Substitutions in a nanobody directed at a DUF3024 domain-containing protein

Target, a DUF3024 domain-containing protein from Gammaproteobacteria: MSFEGFMAISEFEVFKVEKAAKQFCLNKNNPFPPEQLYIDYRMEDQTLYFLEVRPKWDDPTLKTEFPVAKFIYIKKDKVWKLYWPRQNSKWQQYAPDGINQHLEPLFKIVSEDLKGCFWG

Starting nanobody: QVQLQESGGGLVQAGGSLRLSCAASGSLSDFVAVGWYRQAPGKEREFVAAILVTGTTNYADSVKGRFTISRDNAKNTVYLQMNSLKPEDTAVYYCAVKRRLFGKWKYWGQGTQVTVSS

Folding the sequences together gives this model.
Amino acid sequence: MSFEGFMAISEFEVFKVEKAAKQFCLNKNNPFPPEQLYIDYRMEDQTLYFLEVRPKWDDPTLKTEFPVAKFIYIKKDKVWKLYWPRQNSKWQQYAPDGINQHLEPLFKIVSEDLKGCFWG
Amino acid sequence: QVQLQESGGGLVQAGGSLRLSCAASGSLSDFVAVGWYRQAPGKEREFVAAILVTGTTNYADSVKGRFTISRDNAKNTVYLQMNSLKPEDTAVYYCAVKRRLFGKWKYWGQGTQVTVSS
Repeated sequence: MSFEGFMAISEFEVFKVEKAAKQFCLNKNNPFPPEQLYIDYRMEDQTLYFLEVRPKWDDPTLKTEFPVAKFIYIKKDKVWKLYWPRQNSKWQQYAPDGINQHLEPLFKIVSEDLKGCFWG
Repeated sequence: QVQLQESGGGLVQAGGSLRLSCAASGSLSDFVAVGWYRQAPGKEREFVAAILVTGTTNYADSVKGRFTISRDNAKNTVYLQMNSLKPEDTAVYYCAVKRRLFGKWKYWGQGTQVTVSS
């Protein structure tokens, strides 16, 4: 028997995550027109993604999405784990400080990008 | 990975024109922006112009109205049309690409020399 409610992040926790993610995207998007070139988020189960949305180079009526960052909530340990997208389409766990109970320090890591993992 | 190849440099009289080309070995659709920088002897590399995937262009104040950046998506090439050239424009011109909106200019060409004689 599956108890999906016991395995999933709560609706209240999802609301808090999405509120924080929305604010991150608003702060990042300030210098550019939001309709064509912007940072967005998606929350899927226990995973938060940040994405860069662009028009296609050769057809501006079509859009493409490029991964920026992934955060996976580990319910057992009550922590978030931060990942960055490698060239080979695989996600790599961020080290050494990519685990935190709170998203804000991890968002700061993504914004500052000291290692060039997220924007580089 | 991408390789960039500049062409179109040379010697020109003041008041003349040149068109620089930047051809990419890979698809420019992977990059949010293409830009031109230049470096004169003994000086720091300086921004000249950029074009975003949205079509938006930006120029350094010193070249506004004289230089035009454009792109040809079919040829995977970006151009810098340089008009009304001045001796101060003498430099090695580099093209570069930026992969992400908030990233750095990561891949650079080897440069092409522009020399403007008075």

The site lay mostly on target loops, including N29, P34, Q36, L37, P55 to D58 and the terminal F118 to G120, together with helical K28 and strand residues I39, E52, R54 and F66 to V68. Residues are numbered sequentially along each chain, with no antibody numbering scheme. Every structure and binding outcome described here was computed, and none was measured.

At the start, the nanobody's CDR1 and CDR2 lay against target L37 and R54 to W57, while CDR3 reached toward target K28, F66 and W119. Each step made substitutions in the current lead, initially the starting nanobody, and was compared with it.

Step 1, V32A, was predicted to be deleterious. In CDR1, the valine had rested against target L37 and R54, whereas the alanine variant could not be placed reliably on the target. Removing the valine's methyl groups probably left a gap beside the leucine and the arginine stem. The valine was retained.

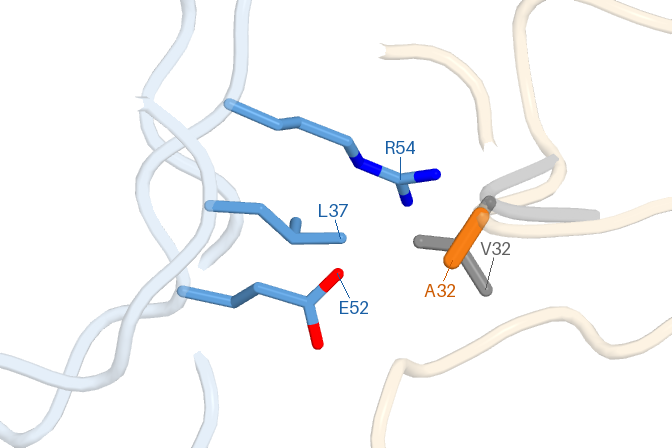
V32A near target L37, E52 and R54, with the old side chain in gray, the new one in orange and target residues in blue. In every panel, a dashed line is a polar contact in that particular model; only those that persist from model to model count as bonds in the text.

In step 2, V53K+G103Y ranked far worse and was discarded. Nanobody V53, in CDR2, had nestled among target R54, P55 and W57, and G103, in CDR3, had only grazed target W119. The variant had no dependable bound model. A lysine beside an arginine could be repelled, and a tyrosine could crowd a loop shaped by glycine, but the two effects could not be separated.

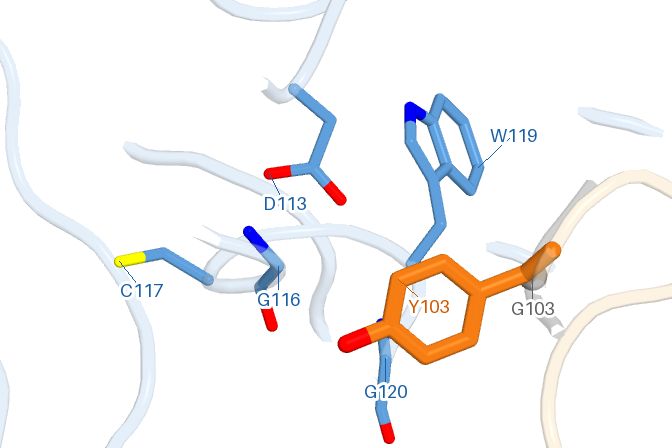
G103Y, with the variant superimposed on the earlier design's pose, near target D113, G116, C117, W119 and G120.

Step 3 combined V34A+K104R, and the nanobody was less likely to bind, by the model. Neither V34 in CDR1 nor K104 in CDR3 had consistently touched the target, yet the variant's placement became uncertain. The contacts offered no explanation, although a smaller residue at 34 might support CDR1 less well. Neither change was kept.

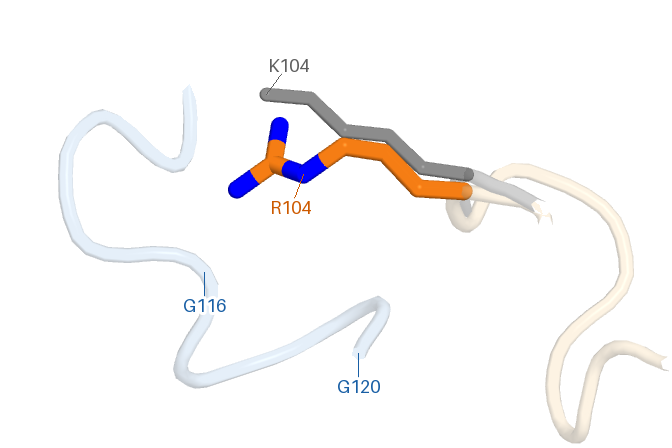
K104R beside target G116 and G120.

F102N, in step 4, was computed to be unfavorable. This CDR3 phenylalanine had lain against target K28, F32, I39 and W119, and asparagine reached only W119. The surface there is largely nonpolar, counting the lysine's hydrocarbon stem, and a small amide was presumably a poor replacement for an aromatic ring. The lead was unchanged.

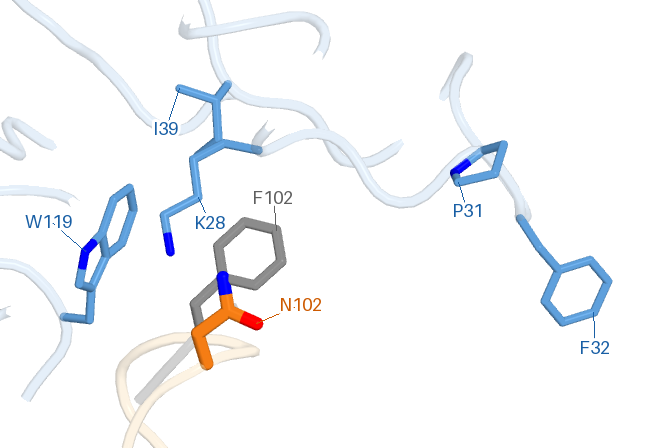
F102N among target K28, P31, F32, I39 and W119.

For step 5, T54K, the prediction was strongly deleterious. The CDR2 threonine had sat against target Q36, L37 and P55, and with lysine no reliable complex emerged. A long, charged side chain probably fitted badly on this uncharged patch, where it would lose solvation without finding a partner. Threonine remained.

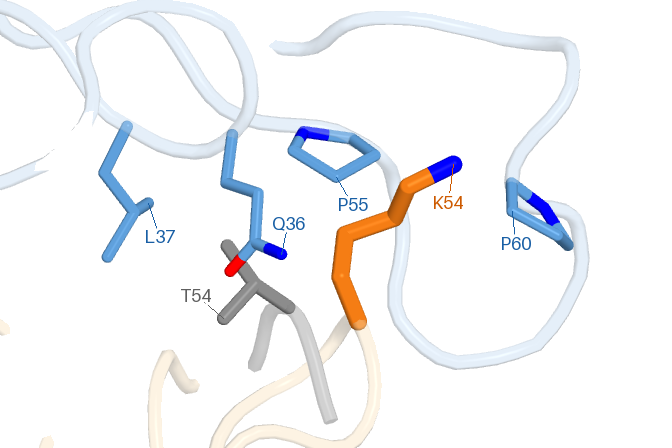
T54K with target Q36, L37, P55 and P60.

Step 6, R100H+F102I, ranked worse. In CDR3, R100 had contacted target F66 and W119 and hydrogen-bonded to the backbone of P67, though its charge lay close to that of target R54. Histidine kept W119 and exchanged the other contacts for packing and a hydrogen bond with target E52. Isoleucine at 102 held target K28 and W119 but lost F32 and I39, while nanobody K106 newly met target G120. Reduced nonpolar coverage may have outweighed the relief of repulsion, but neither substitution could be blamed individually, and both were dropped.

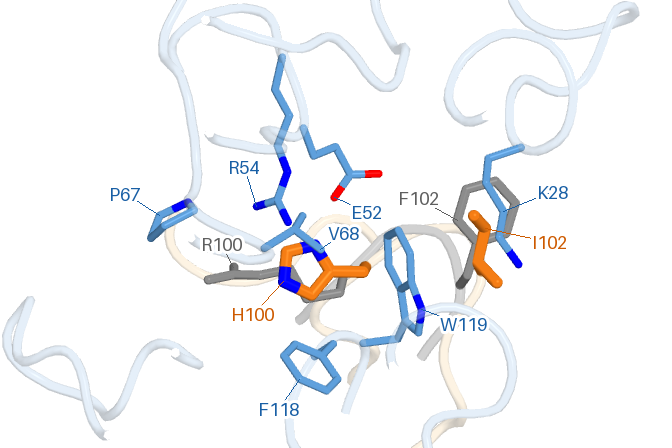
R100H+F102I with target K28, E52, R54, P67, V68, F118 and W119.

The CDR1 pair S29T+F31Y, in step 7, was predicted to be neutral. Threonine leaned on target W57 as serine had, and tyrosine, like phenylalanine, only brushed target R54. Nanobody R100 lost its contact with target F66. The added methyl and hydroxyl groups apparently found nothing new to engage, and the starting nanobody remained the lead.

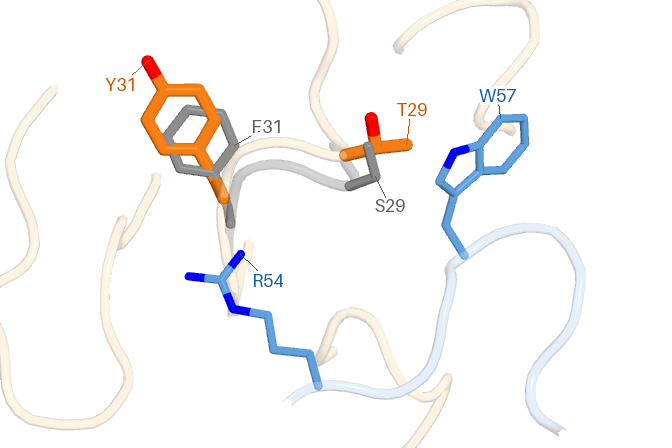
S29T+F31Y next to target R54 and W57.

Step 8, R100F, was computed to be favorable. Phenylalanine gave up the arginine's hydrogen bond to the backbone of target P67, but it kept F66 and W119 and added E52 and V68. It also removed the positive charge beside target R54. An uncharged ring probably suited this aromatic and aliphatic surface better. Elsewhere, nanobody K106 gained contact with target G120, and S29 drew away from target W57. This variant became the current lead.

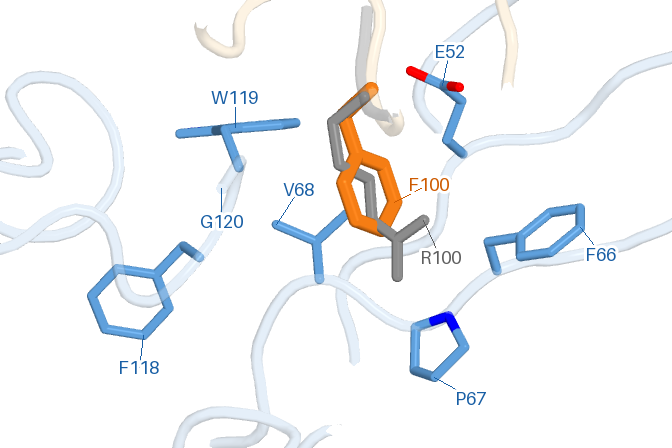
R100F among target E52, F66, P67, V68, F118, W119 and G120.

With F31L+F102Y in step 9, the nanobody was more likely to bind, by the model. F31 had been only marginally in touch with target R54 and W57, whereas L31 settled against W57 and hydrogen-bonded through its backbone to R54. Y102 lost the phenylalanine's contacts with target F32 and I39, kept K28 and W119, and formed a hydrogen bond to the K28 backbone.

The surroundings shifted as well. Nanobody S29 and R71 both hydrogen-bonded to the backbone of target W57, R99 met target G120, and T54 lost target P55. A better-seated CDR1 and a polar anchor for the ring at 102 were both plausible contributions, and their shares were unresolved. Both substitutions were carried forward.

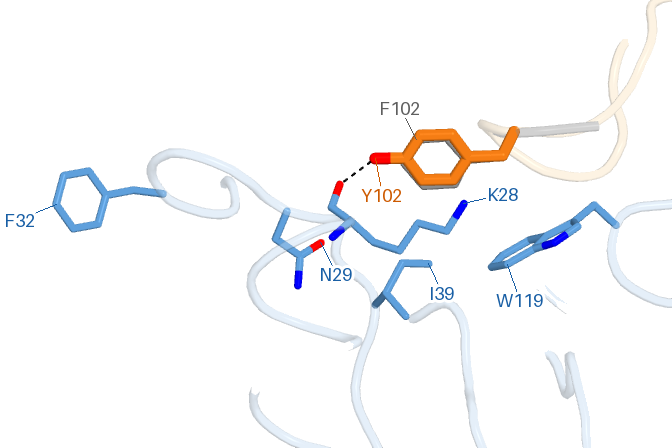
F102Y with target K28, N29, F32, I39 and W119.

S29I, in step 10, ranked far worse. Serine had contacted target K56 and shared a main-chain hydrogen bond with W57, but isoleucine scarcely reached W57. Nanobody L31 lost its hold on target R54 and W57, and R71 lost its hydrogen bond to W57. Nanobody L28 and N73 picked up interactions with W57, and T54 with target P55, evidently without compensating. Threonine had been tolerated before this network formed, so the bulkier isoleucine probably displaced a now closely fitted CDR1. Serine was kept.

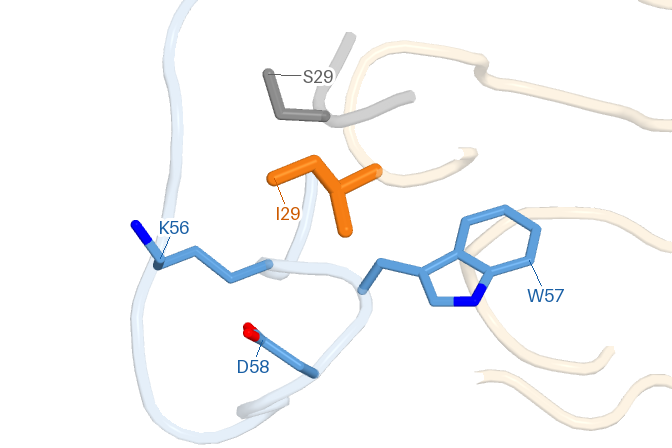
S29I beside target K56, W57 and D58.

Step 11, I51L, was predicted to be deleterious. At the base of CDR2, isoleucine had made only glancing contact with target W57, and leucine packed against it more fully. The contacts therefore did not account for the result, though the altered branching may have fitted the nanobody's own interior less well. The lead stood.

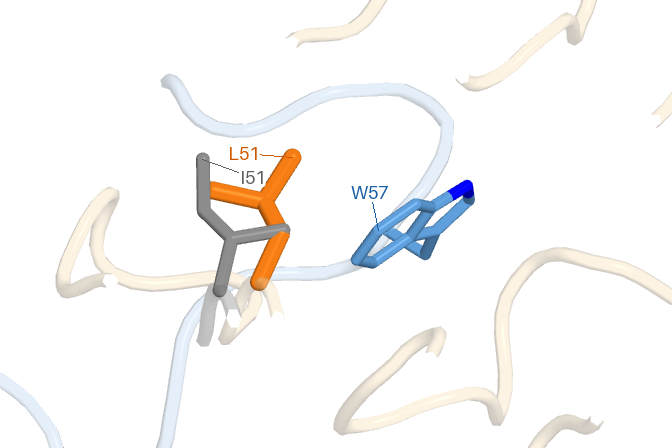
I51L next to target W57.

In step 12, L31Y was computed to be unfavorable. Leucine's packing on target W57 and its backbone hydrogen bond to R54 gave way to a backbone hydrogen bond to W57. Nanobody S29 lost its main-chain pairing with W57, although T54 regained target P55. Like the earlier aromatic residues at 31, tyrosine did not pack closely on W57, suggesting that leucine's shape seated the loop better. L31 stayed.

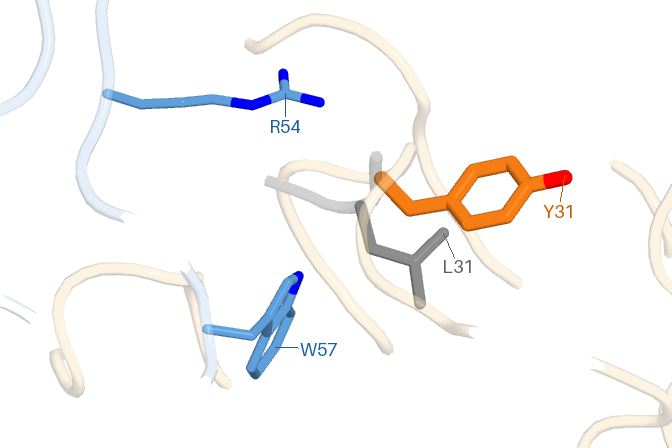
L31Y with target R54 and W57.

T54I, in step 13, was predicted to be beneficial. Threonine in the current lead contacted target Q36 and L37, and isoleucine retained these while extending to P34 and P55. It preserved threonine's branching but replaced the hydroxyl with hydrocarbon, which likely suited the leucine and proline surfaces. Together with the lysine result, this pointed to a preference for a compact nonpolar residue. I54 entered the lead.

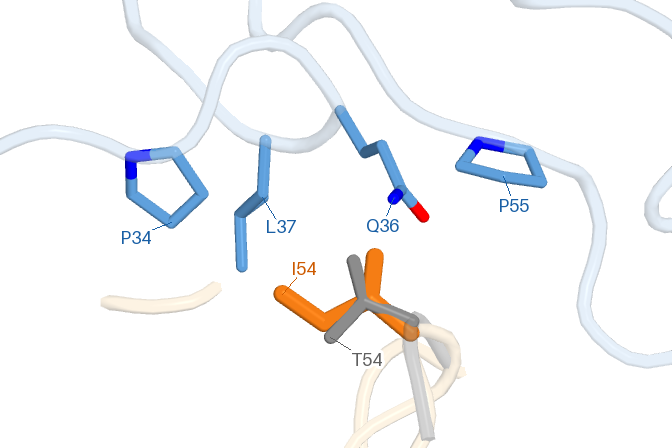
T54I among target P34, Q36, L37 and P55.

Step 14, R99Q, left the nanobody much less likely to bind, by the model. The backbone hydrogen bond from this CDR3 position to target R54 survived, but glutamine lost the arginine's contact with target G120, which nanobody F100 touched instead. Because G120 ends the modelled chain, the arginine's reach and charge may have complemented the terminal carboxylate, although only packing was seen. Arginine was retained.

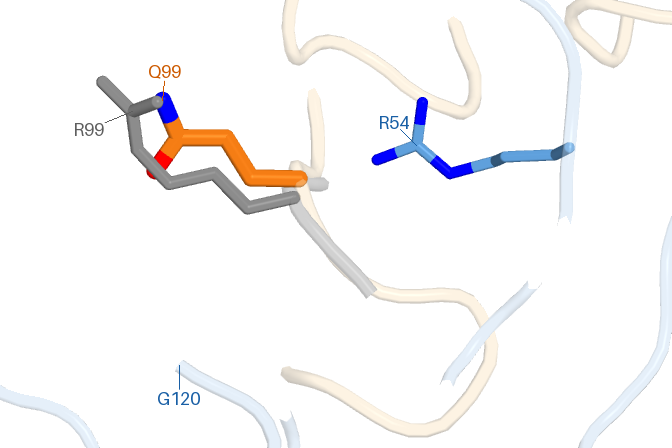
R99Q near target R54 and G120.

In step 15, L52F+L101R ranked about the same as the current lead. At CDR2 position 52, either residue only skimmed target L37 and W57. In CDR3, arginine lost the leucine's packing on target L37 but preserved the backbone hydrogen bond to target E52. That bond may matter more than the side chain at 101, though opposing effects of the paired changes could not be excluded. The pair was not adopted.

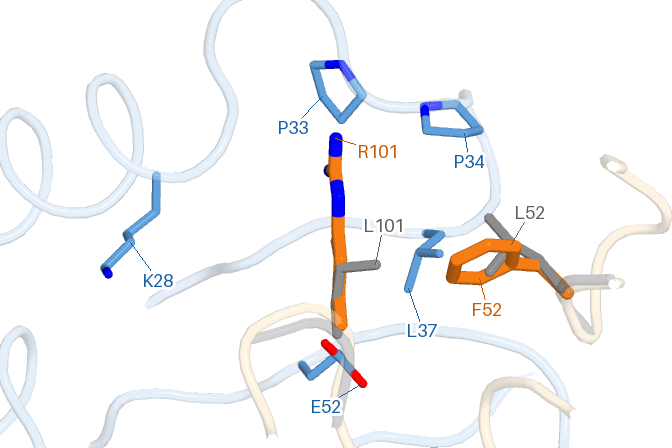
L52F+L101R with target K28, P33, P34, L37 and E52.

L28Y+L101P, in step 16, was computed to be strongly unfavorable. Nanobody L28, in CDR1, had been at the fringe of target W57, while L101 had contacted target L37 and bonded through its backbone to E52. No trustworthy bound arrangement was found for the variant. Proline lacks an amide hydrogen and restricts the main chain, so it could have broken the bond that arginine preserved, but the tyrosine may also have contributed. Both were discarded.

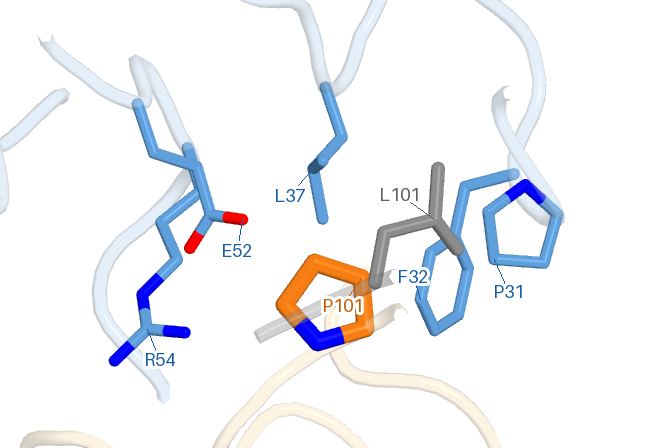
L101P near target P31, F32, L37, E52 and R54.

Step 17, F100I, ranked worse. Phenylalanine had spanned target E52, F66, P67, V68 and W119, and isoleucine fell short of P67 and V68. Nanobody R99 moved from target G120 to F66, and L31 lost its backbone hydrogen bond to target R54. Hydrophobicity alone appeared insufficient here, with the broad, flat ring filling the site better. F100 was kept.

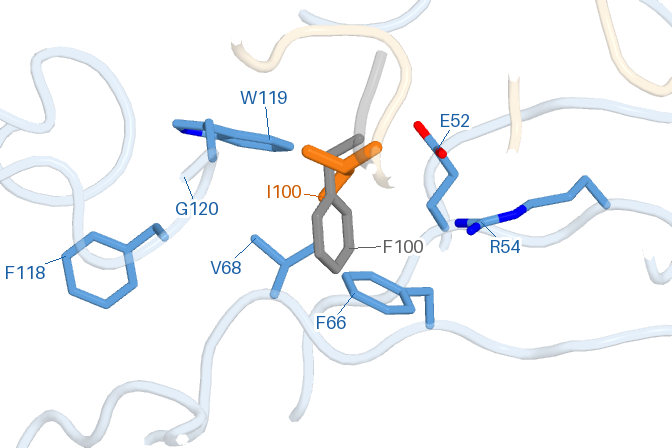
F100I among target E52, R54, F66, V68, F118, W119 and G120.

The prediction for step 18, L28M, was neutral. Methionine lay against target W57 more closely than leucine had, but nanobody L31 lost its own packing on that tryptophan. One nonpolar contact seemed to replace another, and the lead did not change.

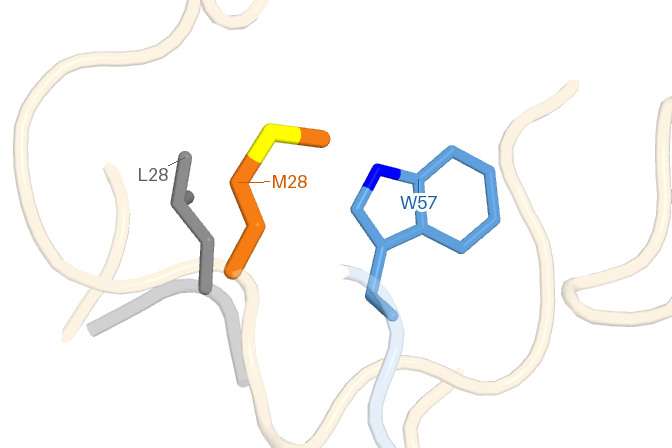
L28M beside target W57.

Step 19, Y107S, left the nanobody about as likely to bind, by the model. The tyrosine, at the end of CDR3, had only just reached target Q87, and serine made no persistent contact. This peripheral position probably contributed little, and the substitution was not taken up.

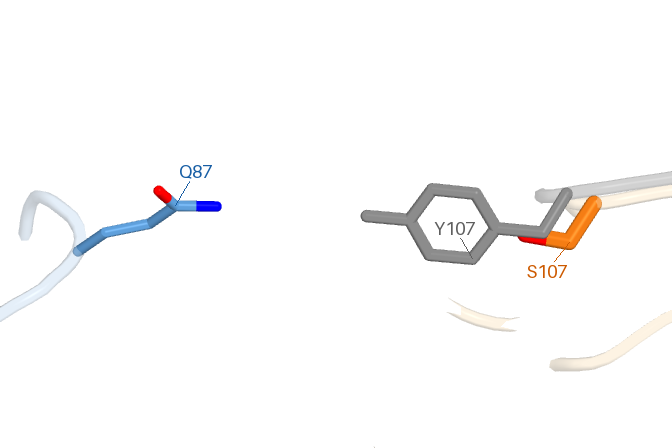
Y107S near target Q87.

The best design overall was that of step 13, carrying F31L+T54I+R100F+F102Y. It ranked far better than the starting nanobody, and its interface was predicted with confidence.

Final nanobody: QVQLQESGGGLVQAGGSLRLSCAASGSLSDLVAVGWYRQAPGKEREFVAAILVIGTTNYADSVKGRFTISRDNAKNTVYLQMNSLKPEDTAVYYCAVKRFLYGKWKYWGQGTQVTVSS

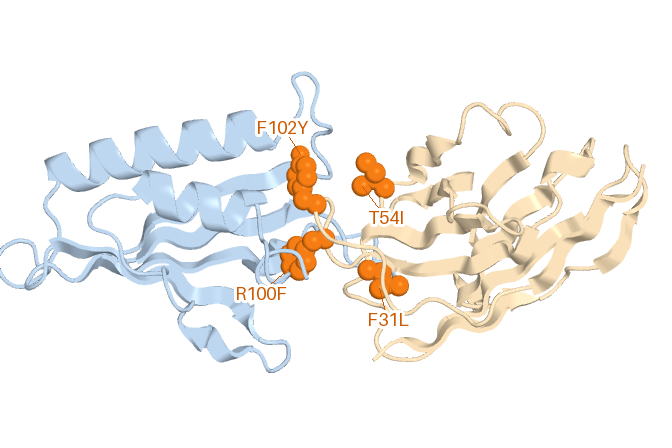
The final complex, with the target in pale blue, the nanobody in pale orange and side chains that differ from the start as orange spheres.

The predictions favored a binder that fitted closely around the target's R54 to W57 segment. A small serine at nanobody position 29 and leucine at 31 accompanied backbone hydrogen bonds to that segment, supported by D30 and framework R71. Valines at 32, 34 and 53 supplied nonpolar packing, and isoleucine at 54 covered the target patch of P34, Q36, L37 and P55. In CDR3, the predictions favored arginine at 99 near the target's terminus, phenylalanine at 100 across target F66 to V68 and W119, a backbone at 101 able to hydrogen-bond to target E52, and an aromatic ring at 102 against target K28 and W119. Tyrosine filled that last role in the final design, though its benefit was seen only alongside F31L.

The predictions disfavored isoleucine at nanobody position 29, tyrosine in place of L31, alanine at 32, leucine at 51, lysine at 54, glutamine at 99, and loss of the ring at 100 or 102. Lysine at 53 and proline at 101 were also suspect, but each was tested only in a pair. Methionine at 28 and serine at 107 made little predicted difference. Added contact did not by itself improve predicted binding, and the favored side chains were those that matched the local surface while leaving the backbone hydrogen bonds between the partners intact.